# Substitutions in a minibinder against a Sel1 repeat protein

The target is a Sel1 repeat family protein from Alphaproteobacteria.

Target sequence: MVAFALAQPAFAAPLDDANAAYQRGNYAGAETILLPLAEGGNAYAQYRLGLVYLEATGEMRSPEEAAKWFESAALQGQPHAQYKLGILYVNGNGVPKDFVQAYMWLSLSTRHIAGSGSEAVRQRDLLVPRMSSSQLSDAKKLVRTWRPVKFDPDAVPQR

Starting binder, the first reference: MSEEDRRIFEEAFRELEEKFEAGEASFQSFFEFARRMSEAGVKLTPEQMKRFMALLQRWRRAQ

The predicted pose of the binder on its target:
Amino acid sequence: MVAFALAQPAFAAPLDDANAAYQRGNYAGAETILLPLAEGGNAYAQYRLGLVYLEATGEMRSPEEAAKWFESAALQGQPHAQYKLGILYVNGNGVPKDFVQAYMWLSLSTRHIAGSGSEAVRQRDLLVPRMSSSQLSDAKKLVRTWRPVKFDPDAVPQR
Amino acid sequence: MSEEDRRIFEEAFRELEEKFEAGEASFQSFFEFARRMSEAGVKLTPEQMKRFMALLQRWRRAQ
């Protein structure tokens, strides 16, 4: 943790504060901390911000906002966001139901969350009987060809 | 980032923007962009990432 924080520009303390706020149910406080980090491209912050919108109560709860942030993180390869986004597509929660997307995101999430019997594998296996053969074929092609967007937070564009 | 990497990003991103403005963008459009960056070994800068995410979020809202 400390070595990782020293290798990253000043993000560890805000993320710790956001996690603490989240654990206490202070979702507005977590959002305030997470939003600038997520807007800056931090995939973990985007994943956590998605959780805030999914788990919040009242008017703040928004599966649509959660899907948006999970999607940003998922495209960068954040495996927990890929899992969450996959589940949203299974259920049509905040996004239209889409088994091709669901299968793809659940499958991709397993590349970096190791372990037989993982929840992502279980959910994907439960999904397969509900898919047509063409849906499954399309989804497997997406898994094979998908590539993450890579981000370098320290790079400055040449003008 | 090299000038060639910047050119690759700008060309691919402009094509993606054009598809979006024409109402023709899909998830496949964003995946193809990512594949082009990956195949070229291009990592996005903070500015480029912000532009990409803004377009993605605009696209999501239009769905």

All structures and binding effects here are computed predictions, not experimental measurements.

## R35A

Binder R35, in helix 2, lies against target R147. With alanine there, the modelled interface deteriorates. A35 only grazes R147, and although binder A34 gains contact with target V149, that probably cannot replace the surface of the long side chain.

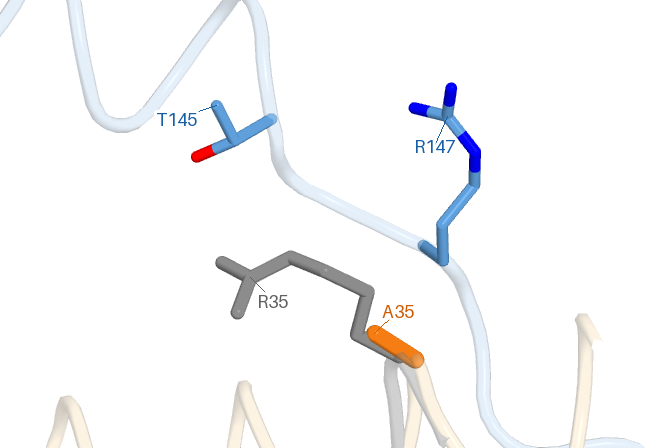
R35A near target T145 and R147, with the old side chain gray, the new one orange and target residues blue. In every panel, a dashed line is a polar contact in that particular model; the description keeps to bonds found in a majority of the models.

## F27R and R60G

Binder F27 in helix 2 touches target Q101, while R60 in helix 3 forms a salt bridge with target E71 and a hydrogen bond to Y89. The variant scores far below the reference. R27 keeps Q101 and bonds to Y89, but G60 holds nothing. The lost salt bridge and glycine's weak helix propensity are plausible causes, though neither substitution is tested alone.

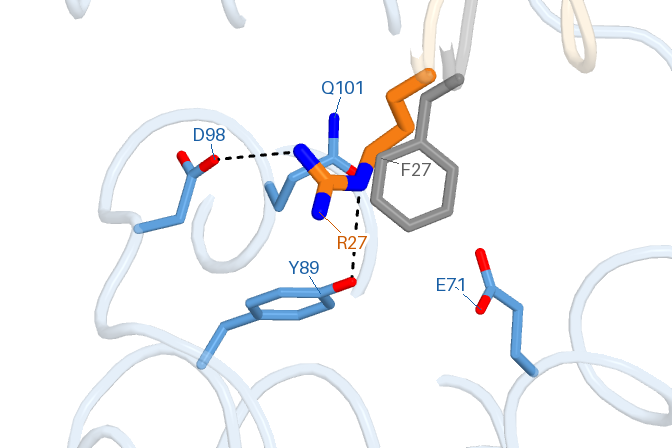
F27R with target E71, Y89, D98 and Q101.

## Q48D

Binder Q48, in helix 3, has no lasting contact with the target. Aspartate makes the modelled interface much worse. D48 is equally detached, so contacts do not explain the result; aspartate may destabilize the helix.

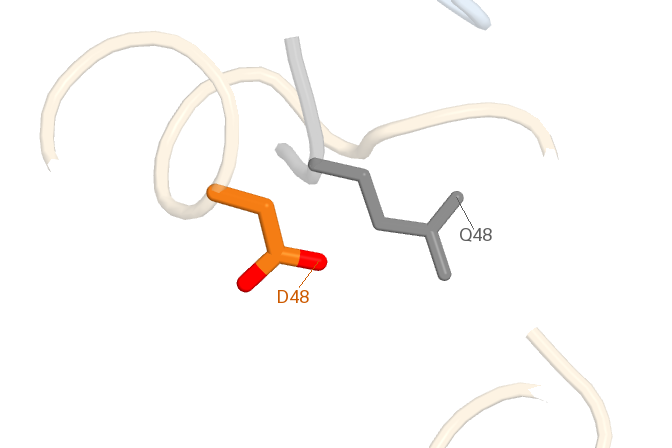
Q48D, with no target residue close enough to draw.

## E47R and L56I

In binder helix 3, E47 touches target P157, and L56 rests against E71 and L75. This pair scores below the reference. R47 lets go of P157, whereas I56 keeps both partners. The lost contact, the charge reversal or isoleucine's poorer fit to a helix could be responsible.

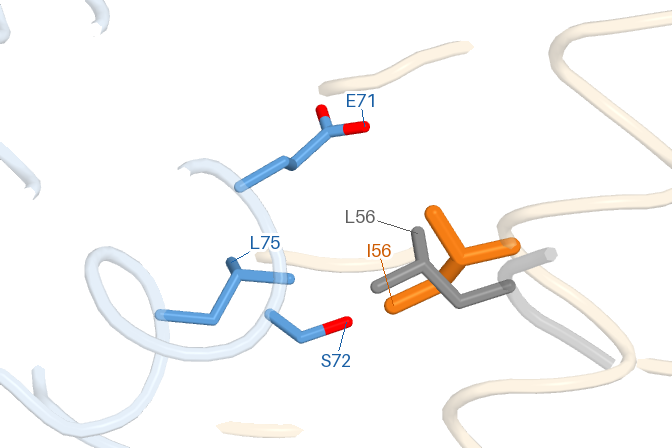
L56I with target E71, S72 and L75.

## A34L

Binder A34, in helix 2, just brushes target R147, P148 and V149. The modelled interface deteriorates sharply with leucine. L34 presses on V149 and some neighbors find new contacts, but binder F52 loses target L75 and V149, and M49 loses Q76. The extra bulk seems to displace existing packing.

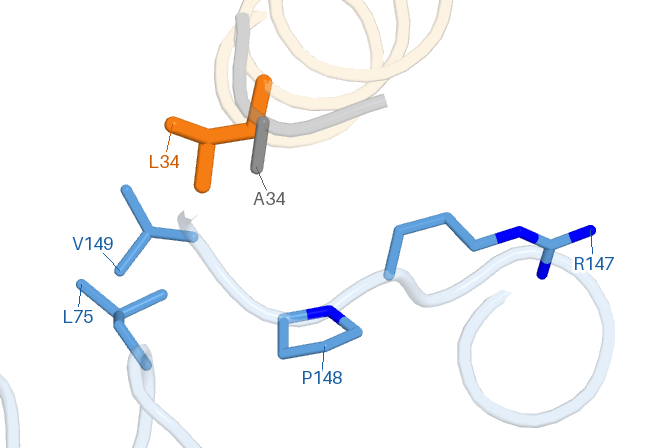
A34L with target L75, R147, P148 and V149.

## M53L

Binder M53, in helix 3, contacts target G41 and S72. Leucine improves the modelled interface, and this variant becomes the reference. L53 retains only S72, so added contacts are not the explanation. A shorter, less flexible hydrophobic side chain may settle more easily here.

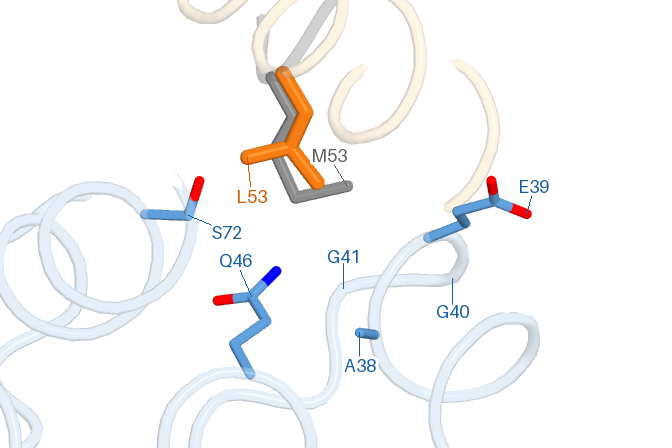
M53L with nearby target residues, including G41 and S72.

## F31M and K43R

Binder F31, in helix 2, nestles among target L75, M104, W105, L142 and W146; K43, in the following loop, touches K150 and D152. The variant falls below the reference. M31 reaches only L142 and W146. R43 keeps K150 and trades D152 for F151, bonding to its backbone. Poorer filling of the hydrophobic patch is a likely cause, although the effects are not separated.

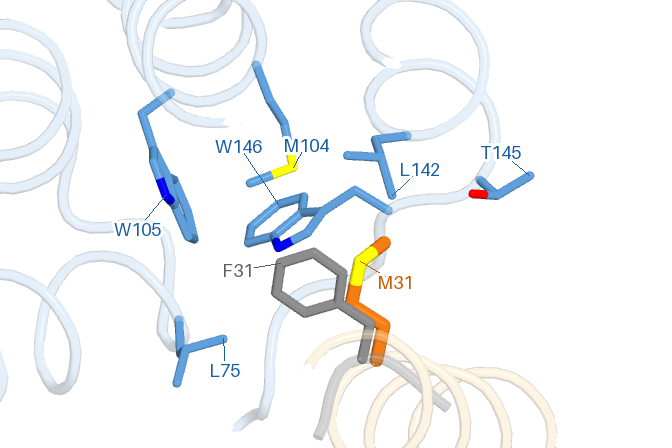
F31M with target L75, M104, W105, L142 and W146.

## L44A

Binder L44, in the loop, leans on target V149 and forms backbone hydrogen bonds with K150 and D152. Alanine scores far below the reference. The backbone bonds survive but the V149 contact disappears, suggesting that this loop also needs a substantial hydrophobic anchor.

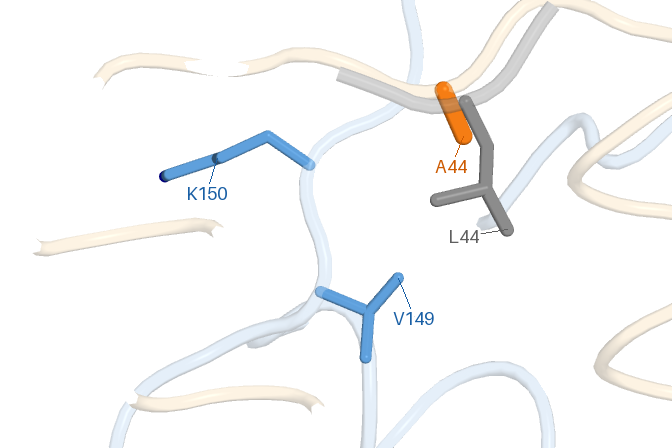
L44A with target V149 and K150.

## P46R

Binder P46 begins helix 3, against target F151 and P153. Arginine leaves the modelled interface essentially unchanged, and the reference keeps proline. R46 bonds to the P153 backbone and binder F27 gains target L142, perhaps offsetting the lost proline packing and binder T45's separation from target A155.

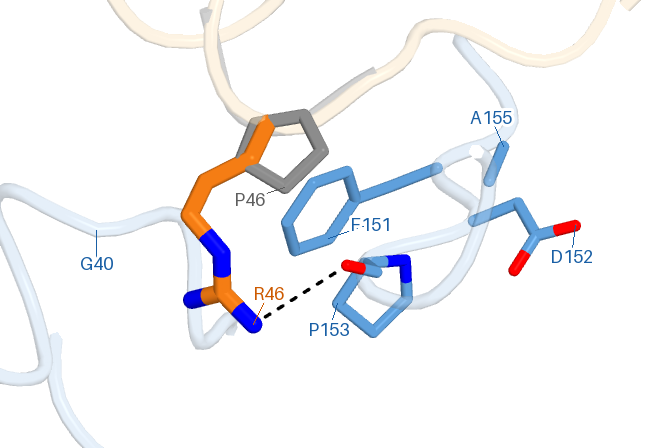
P46R with target F151, D152, P153 and A155.

## A34I

This variant puts isoleucine at binder A34, which lightly touches target R147, P148 and V149. It scores far below the reference. Both I34 and binder M49 now contact V149, yet, as with leucine, more contact does not help. The space probably suits only a small residue.

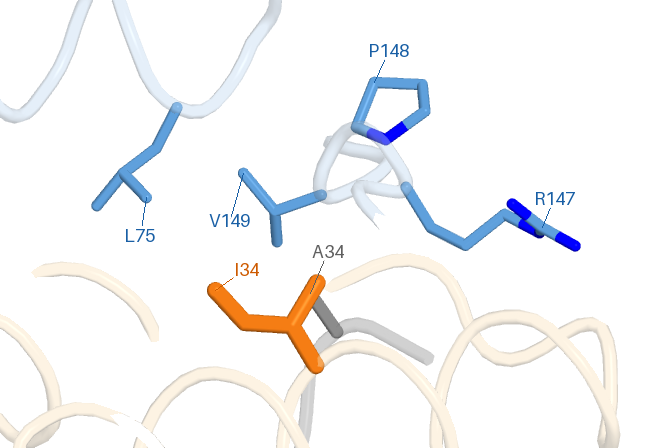
A34I with target L75, R147, P148 and V149.

## F31V and A34S

Binder F31 fills the hydrophobic patch around target W105, and A34 skims R147 to V149. Together the substitutions make the modelled interface deteriorate. V31 touches target L142, T145 and W146 but misses L75, M104 and W105. S34 stays in light contact, and binder F52 loses target L75. Again the patch appears underfilled, though serine may contribute.

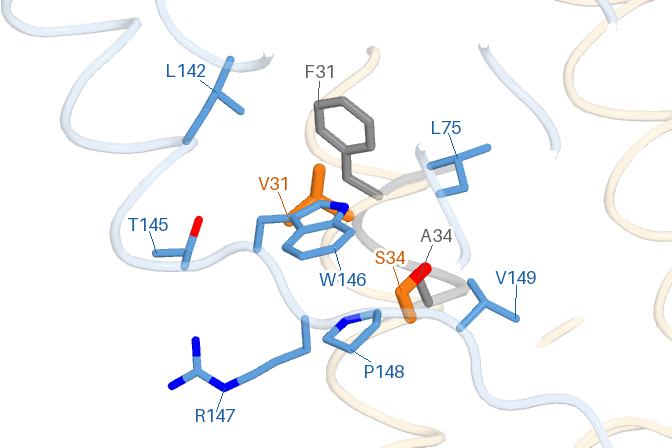
F31V and A34S with target L75, L142 and T145 through V149.

## K50H and L53H

In binder helix 3, K50 grazes target E39 and G40, and L53 touches S72. The two histidines score far below the reference. H50 bonds to the E39 backbone, while H53 contacts target W69 and bonds to S72. These gains may not repay burying polar rings or removing a positive charge near E39.

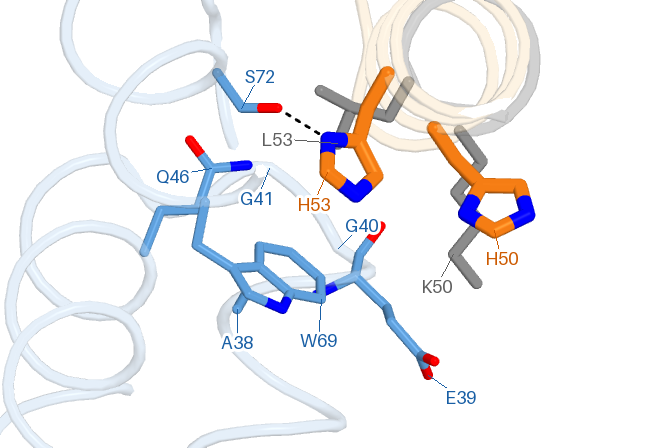
L53H and K50H with target residues including E39, G40, W69 and S72.

## K50F and W59N

Both binder helix 3 residues are marginal contacts, K50 with target E39 and G40, and W59 with E71. The modelled interface deteriorates greatly. F50 merely brushes E39, and N59 has no persistent partner. Such small contact changes explain little; lost charge attraction or weaker packing within the binder may matter.

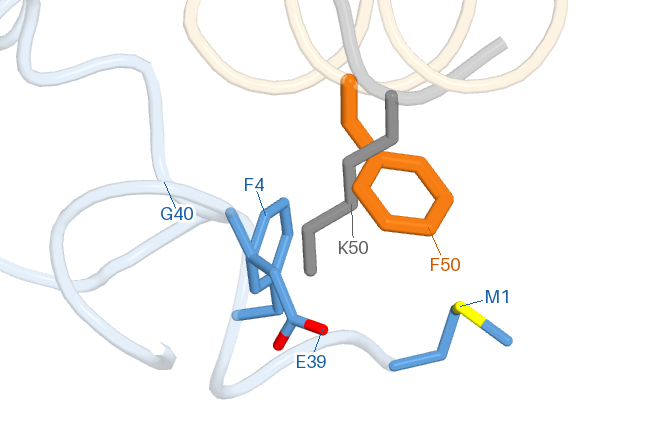
K50F with target M1, F4, E39 and G40.

## F52K

Binder F52, in helix 3, sits against target L75 and V149. Lysine scores far below the reference. No reliable bound arrangement emerges, plausibly because a charge is poorly accommodated between these hydrophobic residues.

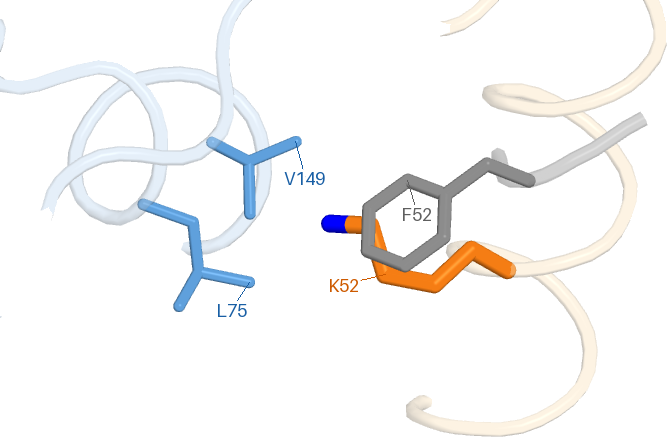
F52K with target L75 and V149.

## S38Y and Q57H

Binder S38 in helix 2 touches target R147, and Q57 in helix 3 touches K68. The modelled interface improves, making this variant the new reference. Y38 spreads across R147, P148 and K150; H57 keeps K68, adds W69 and hydrogen-bonds to S72. Binder R35 also bonds to the target T145 backbone, and F27 reaches L142. Both rings probably add useful surface, but their shares are unknown.

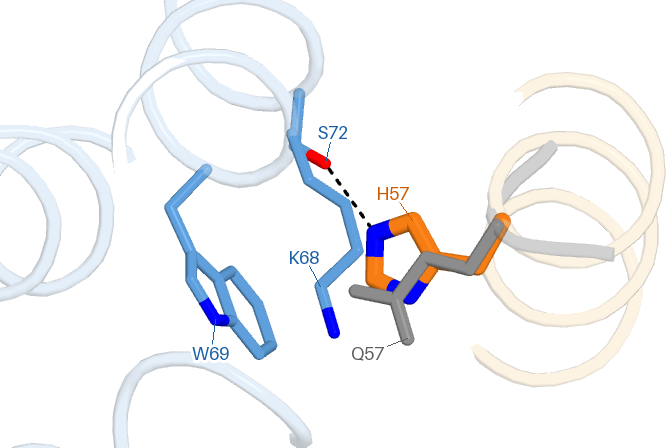
Q57H with target K68, W69 and S72.

## M49A and H57Y

In binder helix 3, M49 contacts target Q76 and F151, and H57 engages K68, W69 and S72. The result is far below the reference. A49 keeps only F151. Y57 retains K68 and bonds to target E65, but gives up W69 and S72, while binder Y38 loses target K150. A cavity at 49, an oversized ring at 57, or both could account for this.

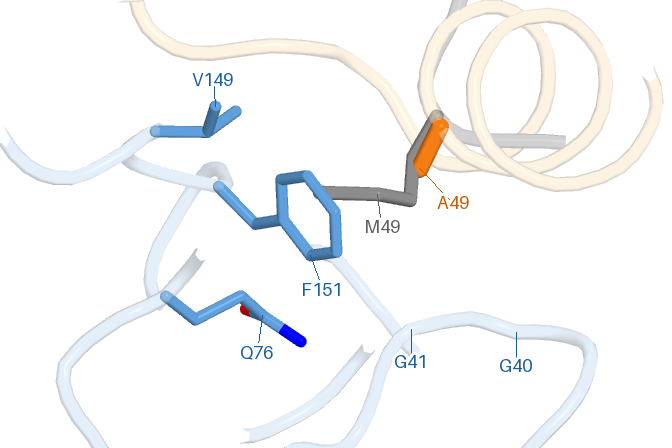
M49A with target residues including Q76, V149 and F151.

## A34Y and L44N

Binder A34 lies lightly against target R147 to V149, while L44 touches V149 and pairs with the K150 and D152 backbone. The modelled interface deteriorates severely. The binder cannot be placed with confidence, so new contacts are unknown. Crowding at 34 and loss of the hydrophobic anchor at 44 would both fit the earlier variants.

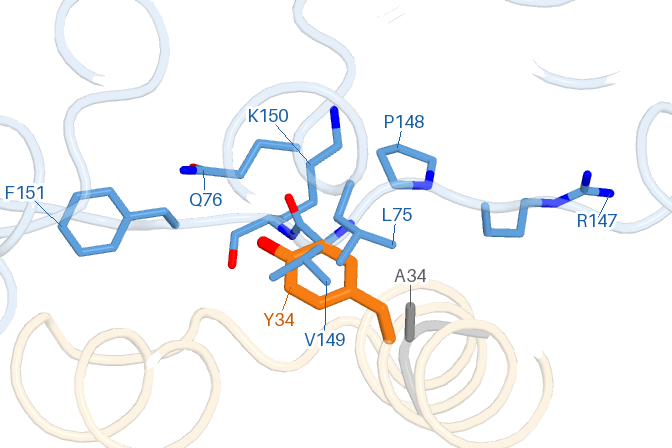
A34Y, overlaid on the reference pose, with target L75, Q76 and R147 through F151.

## L44F

Phenylalanine replaces binder L44, the loop residue that contacts target V149 and bonds to the K150 and D152 backbone. The variant scores about level with the reference, which keeps leucine. F44 preserves all these interactions, while binder F27 and F31 redistribute their contacts. Either large hydrophobic residue apparently serves.

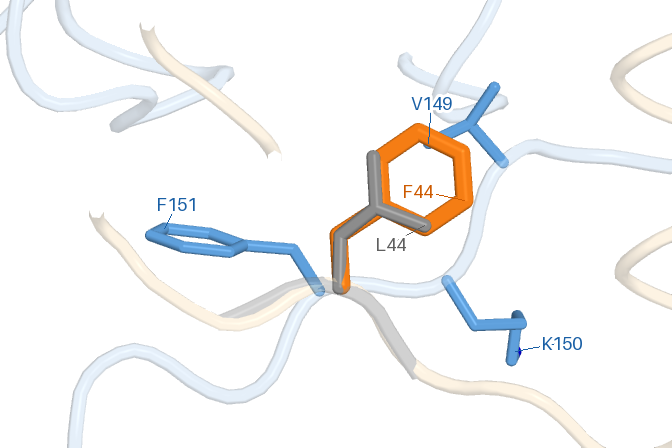
L44F with target V149, K150 and F151.

## What this target wants from a binder

The best design carries M53L, S38Y and Q57H. It scores far above the start, and its interface is predicted with confidence.

Final binder: MSEEDRRIFEEAFRELEEKFEAGEASFQSFFEFARRMYEAGVKLTPEQMKRFLALLHRWRRAQ

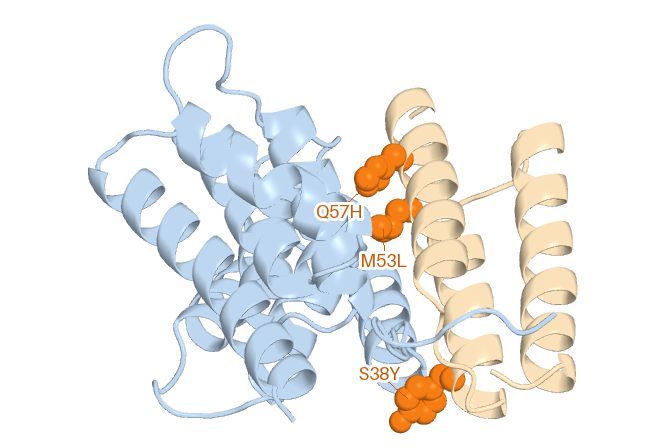
The final complex, with the target pale blue, the binder pale orange and side chains that differ from the start as orange spheres.

The predictions favor a hydrophobic center: binder F31 in the patch formed by target L75, M104, W105, L142 and W146, and binder F52 against target L75 and V149. Binder position 44 suits leucine or phenylalanine over target V149, with its backbone paired to K150 and D152. Alanine is preferred at binder 34, leucine over methionine at 53, and arginine over alanine at 35.

Around that center, the models favor binder Y38 along target R147, P148 and K150 together with binder H57 beside target K68, W69 and S72. Binder R60, which bonds to target E71 and Y89, and binder M49, against target Q76 and F151, look worth keeping, though each was changed only in a pair. Binder 46 tolerates proline or arginine.

The predictions argue against bulk at binder 34, charge at 52, alanine at 44 and, less certainly, smaller residues at 31. Aspartate at 48 is disfavored even though it lies away from the target, and new hydrogen bonds alone do not guarantee better predicted binding.